The target is Peptidase S24, from bacteria.

Target sequence: MANVDNTFKAPYFSGGVSAGFPSPAEDHIHTKLDLNELLITHPSATYYVRVVGDSMLEAGIVSGDLLIVDRSIEVKNNSIVVAYVDGEFTVKRFQKIFNKVYLKPENKQYKSIEIKKDMDFEVFGVVVHAIHHFI

Starting binder sequence: MKIEEVSEGFIDPIMEMMERRGFKNISLEEERRENGEIYYILRYEDKNGKPKELKSPDPFAAAQQVLASLQQ

Backbone model:
Amino acid sequence: MANVDNTFKAPYFSGGVSAGFPSPAEDHIHTKLDLNELLITHPSATYYVRVVGDSMLEAGIVSGDLLIVDRSIEVKNNSIVVAYVDGEFTVKRFQKIFNKVYLKPENKQYKSIEIKKDMDFEVFGVVVHAIHHFI
Amino acid sequence: MKIEEVSEGFIDPIMEMMERRGFKNISLEEERRENGEIYYILRYEDKNGKPKELKSPDPFAAAQQVLASLQQ
Repeated sequence: MANVDNTFKAPYFSGGVSAGFPSPAEDHIHTKLDLNELLITHPSATYYVRVVGDSMLEAGIVSGDLLIVDRSIEVKNNSIVVAYVDGEFTVKRFQKIFNKVYLKPENKQYKSIEIKKDMDFEVFGVVVHAIHHFI
Repeated sequence: MKIEEVSEGFIDPIMEMMERRGFKNISLEEERRENGEIYYILRYEDKNGKPKELKSPDPFAAAQQVLASLQQ
């Protein structure tokens, strides 16, 4: 009785639910889900950032979103990253094209930034999830 | 896209980044005020060894301000 399980778990449907149409085949709801177990693979390297702006809108990231960022994940082509560039932290898509590196916004109104040798550039983690709230 | 808020675990990596860029003796101290508000005191030595101190309720904003000074 010295330990209390602090893990919150909620019922989870394993069969899915069709939006807009009732499903006659219900799944088994006895599976429980802990969002930390689902979303966080490496807790000691994971942190959260809240973002503003619309430069990643076409990637499904909107102003006010909470991003789950993992610093242990190797940056690869097309990773979405939290990066520091010349005094500012930003969220962009990391792209390597030939031997050039770009930070690409996911919004046609914004231009990619080529990362050159004279820039102060560092990646601070890979974005693995975006949590958008409606209320 | 700009970052508005960060979780507490993000501050240590930022302080490490400050060290890699020449800031030294970096420390963050929590100061609890009489009204219950919590402020942070970011202490560091600039590249010339001159001691500096910045108080803020937001340690990410404080560290970002110091890093931004590198851009003149």

Every structure and every change in binding described here is a prediction, not a measurement.

## Variant 1: Pro13Ser

Pro13Ser leaves predicted affinity about the same. In the binder's first helix, Pro13 rests against the target's Arg71 and Phe124. Serine keeps the contact with Phe124 and forms a hydrogen bond to Arg71, so a polar interaction seems to replace a packing contact at roughly equal value. The starting sequence remains the working design.

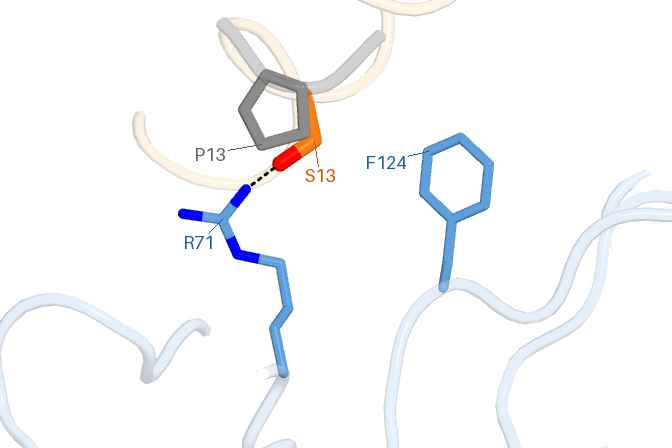
Pro13Ser, with the old side chain in gray, the new one in orange and the target's Arg71 and Phe124 in blue. The close-ups each come from a single predicted structure, whose polar contacts are dashed; a bond that most other predictions lack is treated as absent in the text.

## Variant 2: Gln71His

Gln71His is superior by the score. Near the end of the binder's second helix, Gln71 lies against the target's loop residues Asp86 and Gly87. Histidine keeps Asp86 and exchanges Gly87 for Asp120, to which it forms a hydrogen bond. An imidazole ring is a good donor to a carboxylate, which may explain the gain. The binder's Arg21 also comes into contact with the target's Tyr84. His71 enters the working design.

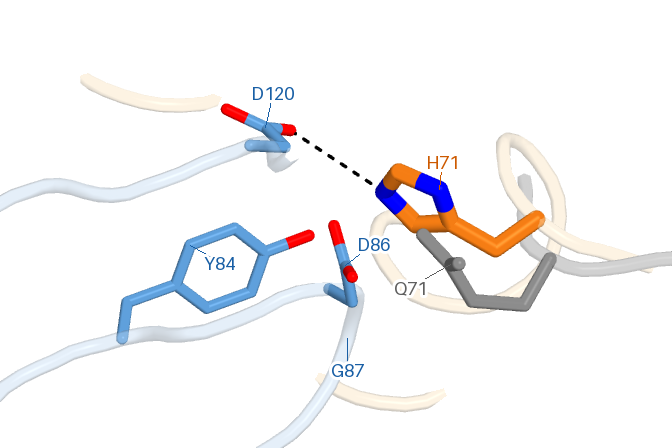
Gln71His beside the target's Tyr84, Asp86, Gly87 and Asp120.

## Variant 3: Ile11Leu + Lys47Pro + Ser56Asp

Together, Ile11Leu + Lys47Pro + Ser56Asp make little difference to predicted affinity. These binder positions lie in the first helix, a loop and the fourth strand, respectively, and none has a lasting contact with the target before or after. A hydrogen bond appears between the binder's Gln64 and the backbone of the target's Phe89, without evident benefit. The changes are set aside.

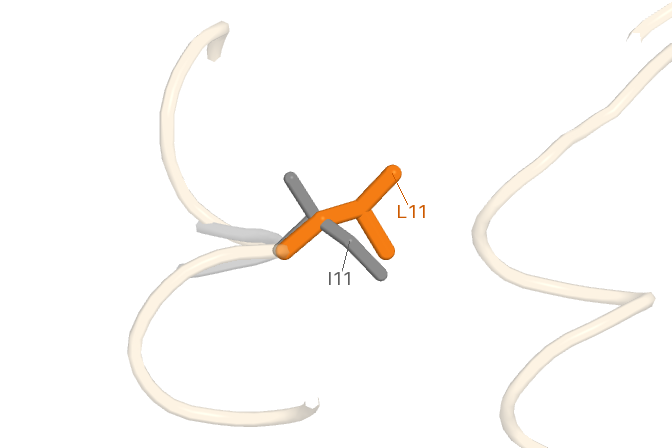
Ile11Leu, with no target residue near enough to show.

## Variant 4: Glu5Asp + Arg21Lys + Leu67Trp

With Glu5Asp + Arg21Lys + Leu67Trp, predicted affinity is far lower. In the working design, Glu5 forms a salt bridge with the target's Arg50, Arg21 pairs with the target's Asp120 and Glu122, and Leu67 lies against its Tyr84. The variant cannot be placed reliably on the target, so its contacts are unknown. Shorter charged side chains might miss their partners, or tryptophan might crowd the interface, but no single change can be blamed. None is kept.

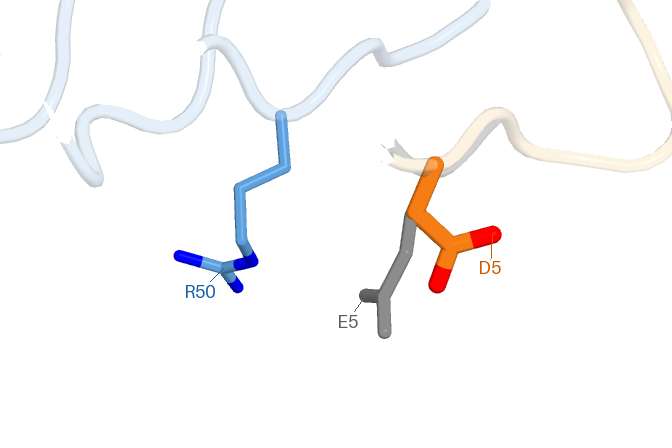
Glu5Asp next to the target's Arg50.

## Variant 5: Phe10Met

Phe10Met is inferior by the score. From the binder's first helix, Phe10 reaches a hydrophobic patch made of the target's Tyr47, Val49 and Phe124. Methionine touches the aromatic residues but loses Val49, which the binder's Val6 picks up. In this setting, a slender, flexible chain may fill the patch less well than a broad ring. The working design retains Phe10.

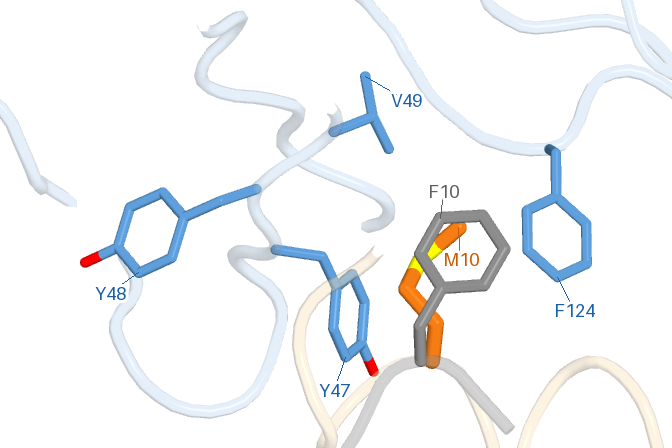
Phe10Met among the target's Tyr47, Tyr48, Val49 and Phe124.

## Variant 6: Glu5Trp

Predicted affinity is essentially unchanged by Glu5Trp. Glu5, in the binder's first strand, holds the target's Arg50 through both a backbone hydrogen bond and a salt bridge. Tryptophan gives these up and settles against the target's Val49, Phe89 and Phe124. The binder's Val6 gains backbone pairing with the target's Tyr48, while its Phe10 loses Val49 and Phe124. The indole thus appears to take over surface that was already covered, with gains offsetting losses. Glu5 stays.

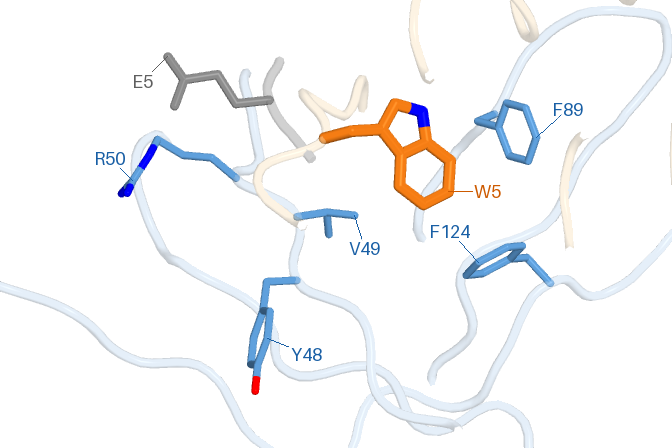
Glu5Trp with the target's Tyr48, Val49, Arg50, Phe89 and Phe124.

## Variant 7: Glu4Lys

Glu4Lys is level with the working design by the score. Reversing this charge in the first strand removes a salt bridge and side-chain packing with the target's Arg50. The backbone hydrogen bond to Arg50 survives, as does contact with the target's Val52, suggesting that strand pairing matters more here than charge. The change is not adopted.

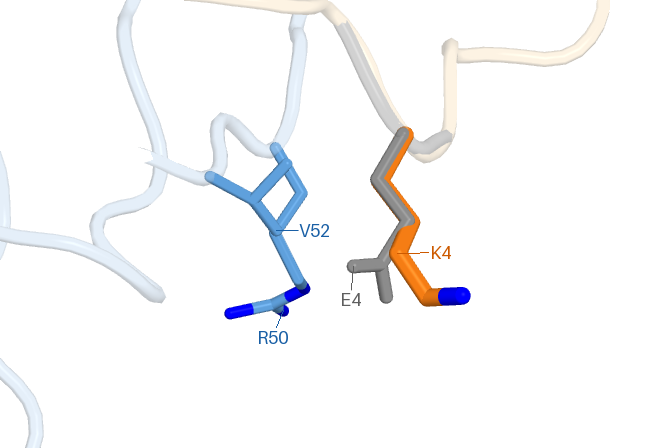
Glu4Lys alongside the target's Arg50 and Val52.

## Variant 8: Lys2Arg

Lys2Arg has no appreciable effect on predicted affinity. Both residues join the binder's first strand to the target's Val52 through main-chain hydrogen bonding, which requires neither side chain. Elsewhere, the binder's Leu67 gains contact with the target's Phe89, and a hydrogen bond to the target's Tyr84 passes from Leu67 to the binder's His71. These shifts bring no net advantage, and Lys2 is retained.

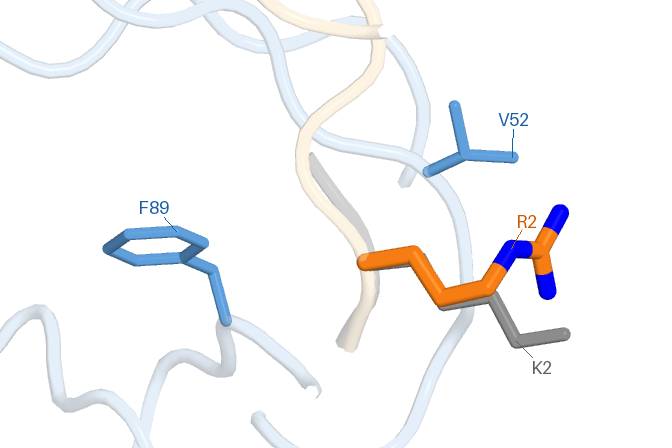
Lys2Arg with the target's Val52 and Phe89.

## Variant 9: Phe60His

Phe60His is far inferior by the score. Phe60, in the binder's second helix, meets the target's Phe89. With histidine, the prediction yields no trustworthy bound arrangement. A reasonable inference is that this site needs a nonpolar partner and that the smaller, more polar imidazole serves poorly, although an effect on the binder's own fold is also possible. Phe60 stays.

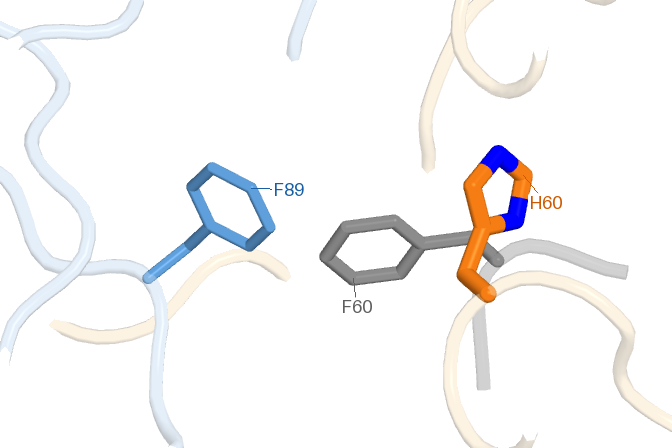
Phe60His facing the target's Phe89.

## Variant 10: His71Tyr

Predicted affinity is much lower with His71Tyr. The binder's His71 touches the target's Asp86 and Asp120 and hydrogen-bonds to the latter, whereas the variant's placement is too uncertain to assign contacts. Tyrosine can also donate a hydrogen bond, but it is larger than either histidine or glutamine and may not fit beside these acidic loops. The working design keeps His71.

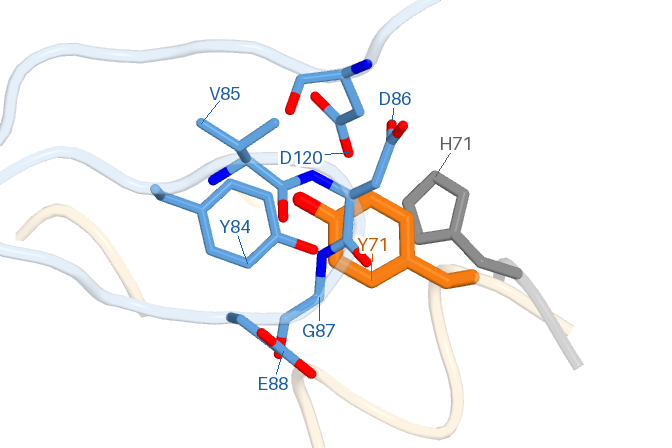
His71Tyr, overlaid on the working design's pose, near the target's Tyr84, Asp86, Gly87 and Asp120.

## Variant 11: Gly9Asn + Phe10Met + Pro13Asp

The combination Gly9Asn + Phe10Met + Pro13Asp gives higher predicted affinity. All three changes lie in the binder's first helix. Gly9 only grazes the target's Tyr47, while asparagine rests against that ring and hydrogen-bonds to the backbone of the target's Thr46. Met10 keeps the target's Tyr47 and Phe124 and exchanges Val49 for Phe89. Asp13 gives up proline's contacts with the target's Arg71 and Phe124 but stays against Tyr47 and adds a hydrogen bond to it.

The new polar interactions plausibly secure this end of the helix, though the credit cannot be divided among the changes. Phe10Met alone is unfavorable in variant 5, so its neighbors may either alter its fit or outweigh its cost. All three pass into the working design.

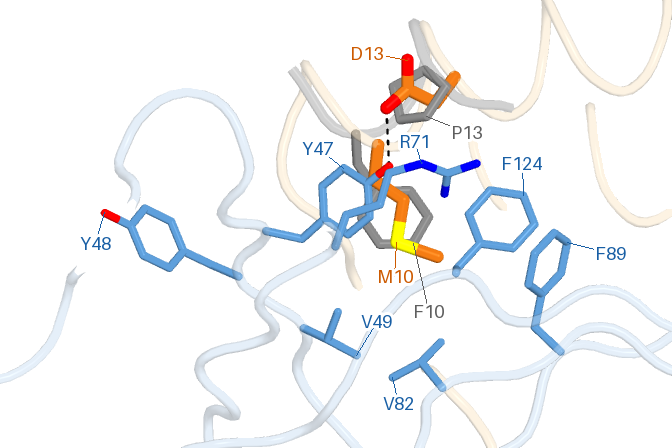
Phe10Met and Pro13Asp with target residues including Tyr47, Val49, Arg71, Phe89 and Phe124.

## Variant 12: Met17Leu

By the score, Met17Leu is superior. Met17 extends from the first helix to the target's Tyr84, Phe89, Glu122 and Phe124, and leucine retains only Tyr84 and Phe124. Elsewhere, the binder's Arg21 and Gln64 gain contact with the target's Asp120 and Glu88, respectively, while its His71 loses a hydrogen bond to Tyr84. The contacts alone do not explain the improvement. Leucine, being less flexible, may lose less freedom on settling between the aromatic rings. Leu17 is carried forward.

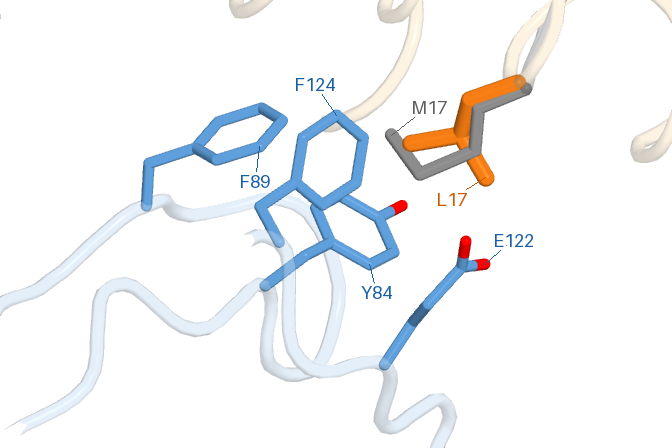
Met17Leu among the target's Tyr84, Phe89, Glu122 and Phe124.

## Variant 13: Leu17Val

Leu17Val makes predicted affinity far lower. Valine still touches the target's Phe124 but no longer reaches its Tyr84, and the contacts just gained by the binder's Arg21 and Gln64 disappear. Both methionine and leucine span Tyr84 and Phe124, so sufficient reach seems important. Valine also branches close to the backbone, which suits a helix less well. Leu17 remains.

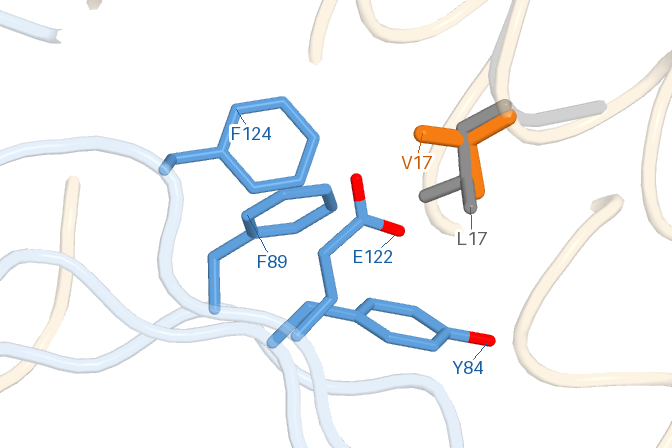
Leu17Val with the target's Tyr84, Phe89, Glu122 and Phe124.

## Variant 14: Asn9Tyr

Asn9Tyr is inferior to the working design by the score. Tyrosine preserves contact with the target's Tyr47 but loses asparagine's hydrogen bond to the backbone of the target's Thr46. Glycine also lacks that bond, which supports the idea that a short polar side chain is useful at this end of the first helix. Asn9 is kept.

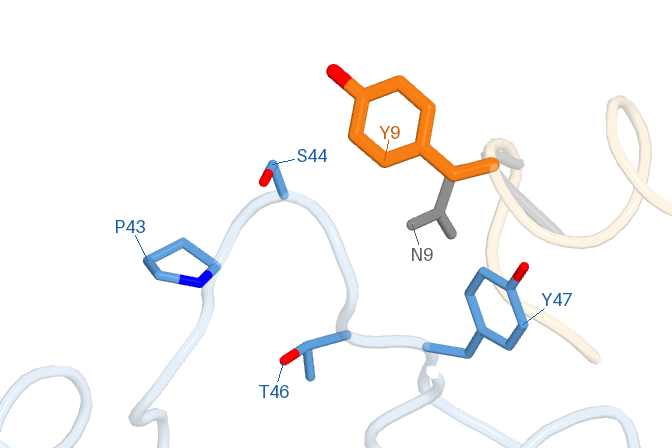
Asn9Tyr near the target's Pro43, Ser44, Thr46 and Tyr47.

## Variant 15: Lys2Arg

Made in the present working design, Lys2Arg again leaves predicted affinity about where it was. Arginine maintains the backbone pairing with the target's Val52 and now also leans against that residue. The added contact appears to be worth little, as expected if the position acts mainly through its backbone. Lys2 stays.

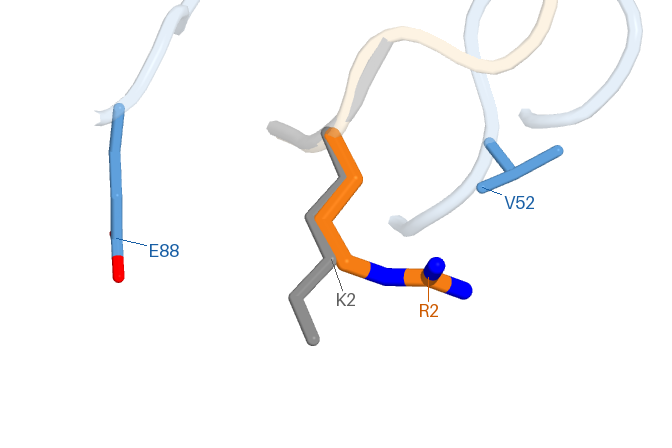
Lys2Arg near the target's Val52 and Glu88.

## Variant 16: Glu45Ile

Glu45Ile is neither superior nor inferior by the score. Position 45 lies in the binder's third strand, where neither residue consistently touches the target. Isoleucine generally favors strands, but here it adds nothing to the interface, and the change is dropped.

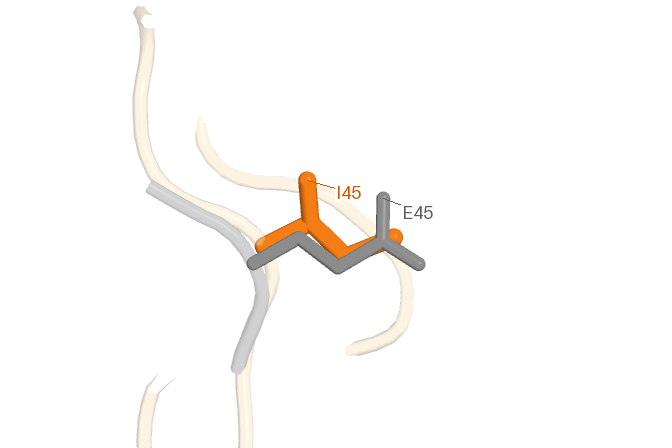
Glu45Ile, with no target residue close enough to appear.

## Variant 17: Glu4Lys

Glu4Lys, applied to the current sequence, gives much the same predicted affinity. Glutamate and lysine both pair with the backbone of the target's Arg50 and rest against its Val52. Tolerance of opposite charges in two backgrounds strengthens the inference that charge matters little at this binder position. Glu4 is retained.

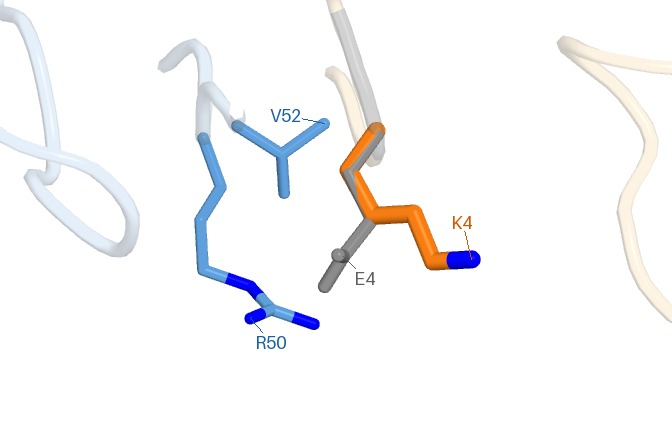
Glu4Lys beside the target's Arg50 and Val52.

## Variant 18: Asp12Glu

Asp12Glu is comparable to the working design by the score. Although it lies in the first helix, position 12 makes no persistent contact with the target with either acidic side chain. The binder's Leu67 loses contact with the target's Phe89 at no apparent cost. The change is not taken up.

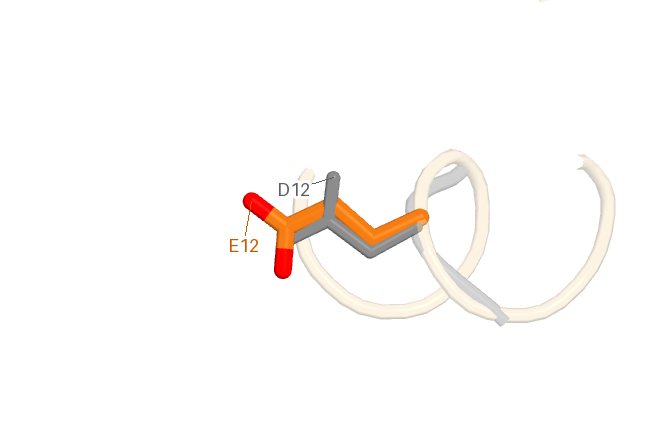
Asp12Glu, with no target residue within drawing range.

## The resulting design

The best design overall is variant 12, which carries Gly9Asn + Phe10Met + Pro13Asp + Met17Leu + Gln71His. Its predicted affinity is far higher than that of the starting binder, and its interface is modelled with confidence.

Final binder sequence: MKIEEVSENMIDDIMELMERRGFKNISLEEERRENGEIYYILRYEDKNGKPKELKSPDPFAAAQQVLASLHQ

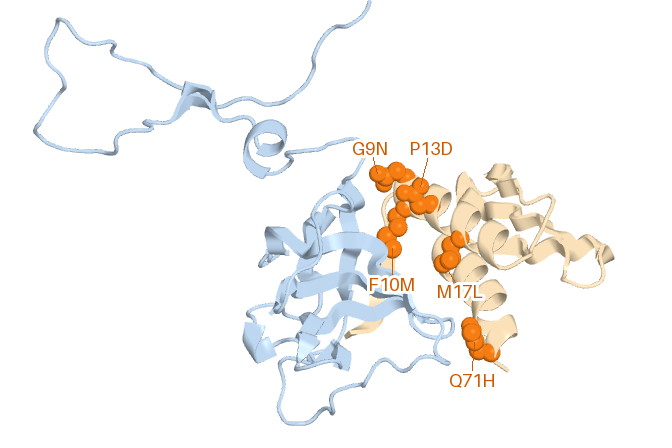
The whole final complex, with the target in pale blue, the binder in pale orange and the side chains that differ from the start as orange spheres.

## What the target wants from a binder

The predictions favor an extended N-terminal segment that pairs with the backbone of the target's Tyr48, Arg50, Val52 and Val91. The binder's Met1 and Ile3 add hydrophobic packing, although neither is varied here. Binder positions 2 and 4 seem to work mainly through the backbone and accept the charged replacements tried.

Against the target's aromatic surface of Tyr47, Tyr84, Phe89 and Phe124, the predictions favor nonpolar side chains of suitable reach: leucine at binder position 17, phenylalanine at 60, and a hydrophobic residue at 10, where methionine is favored only in company with Asn9 and Asp13. The binder's Ile14 and Leu67 complete this face. Around it, the preferred residues are polar: Asn9 and Asp13 hydrogen-bond to the target's Thr46 and Tyr47, while Arg20, Arg21 and His71 engage the acidic patch at the target's Asp120 and Glu122.

The predictions disfavor a short, branched residue at 17, histidine at 60, and tyrosine at 9 or 71, as well as Glu5Asp + Arg21Lys + Leu67Trp taken together. The changes tried away from the interface offer no predicted gain.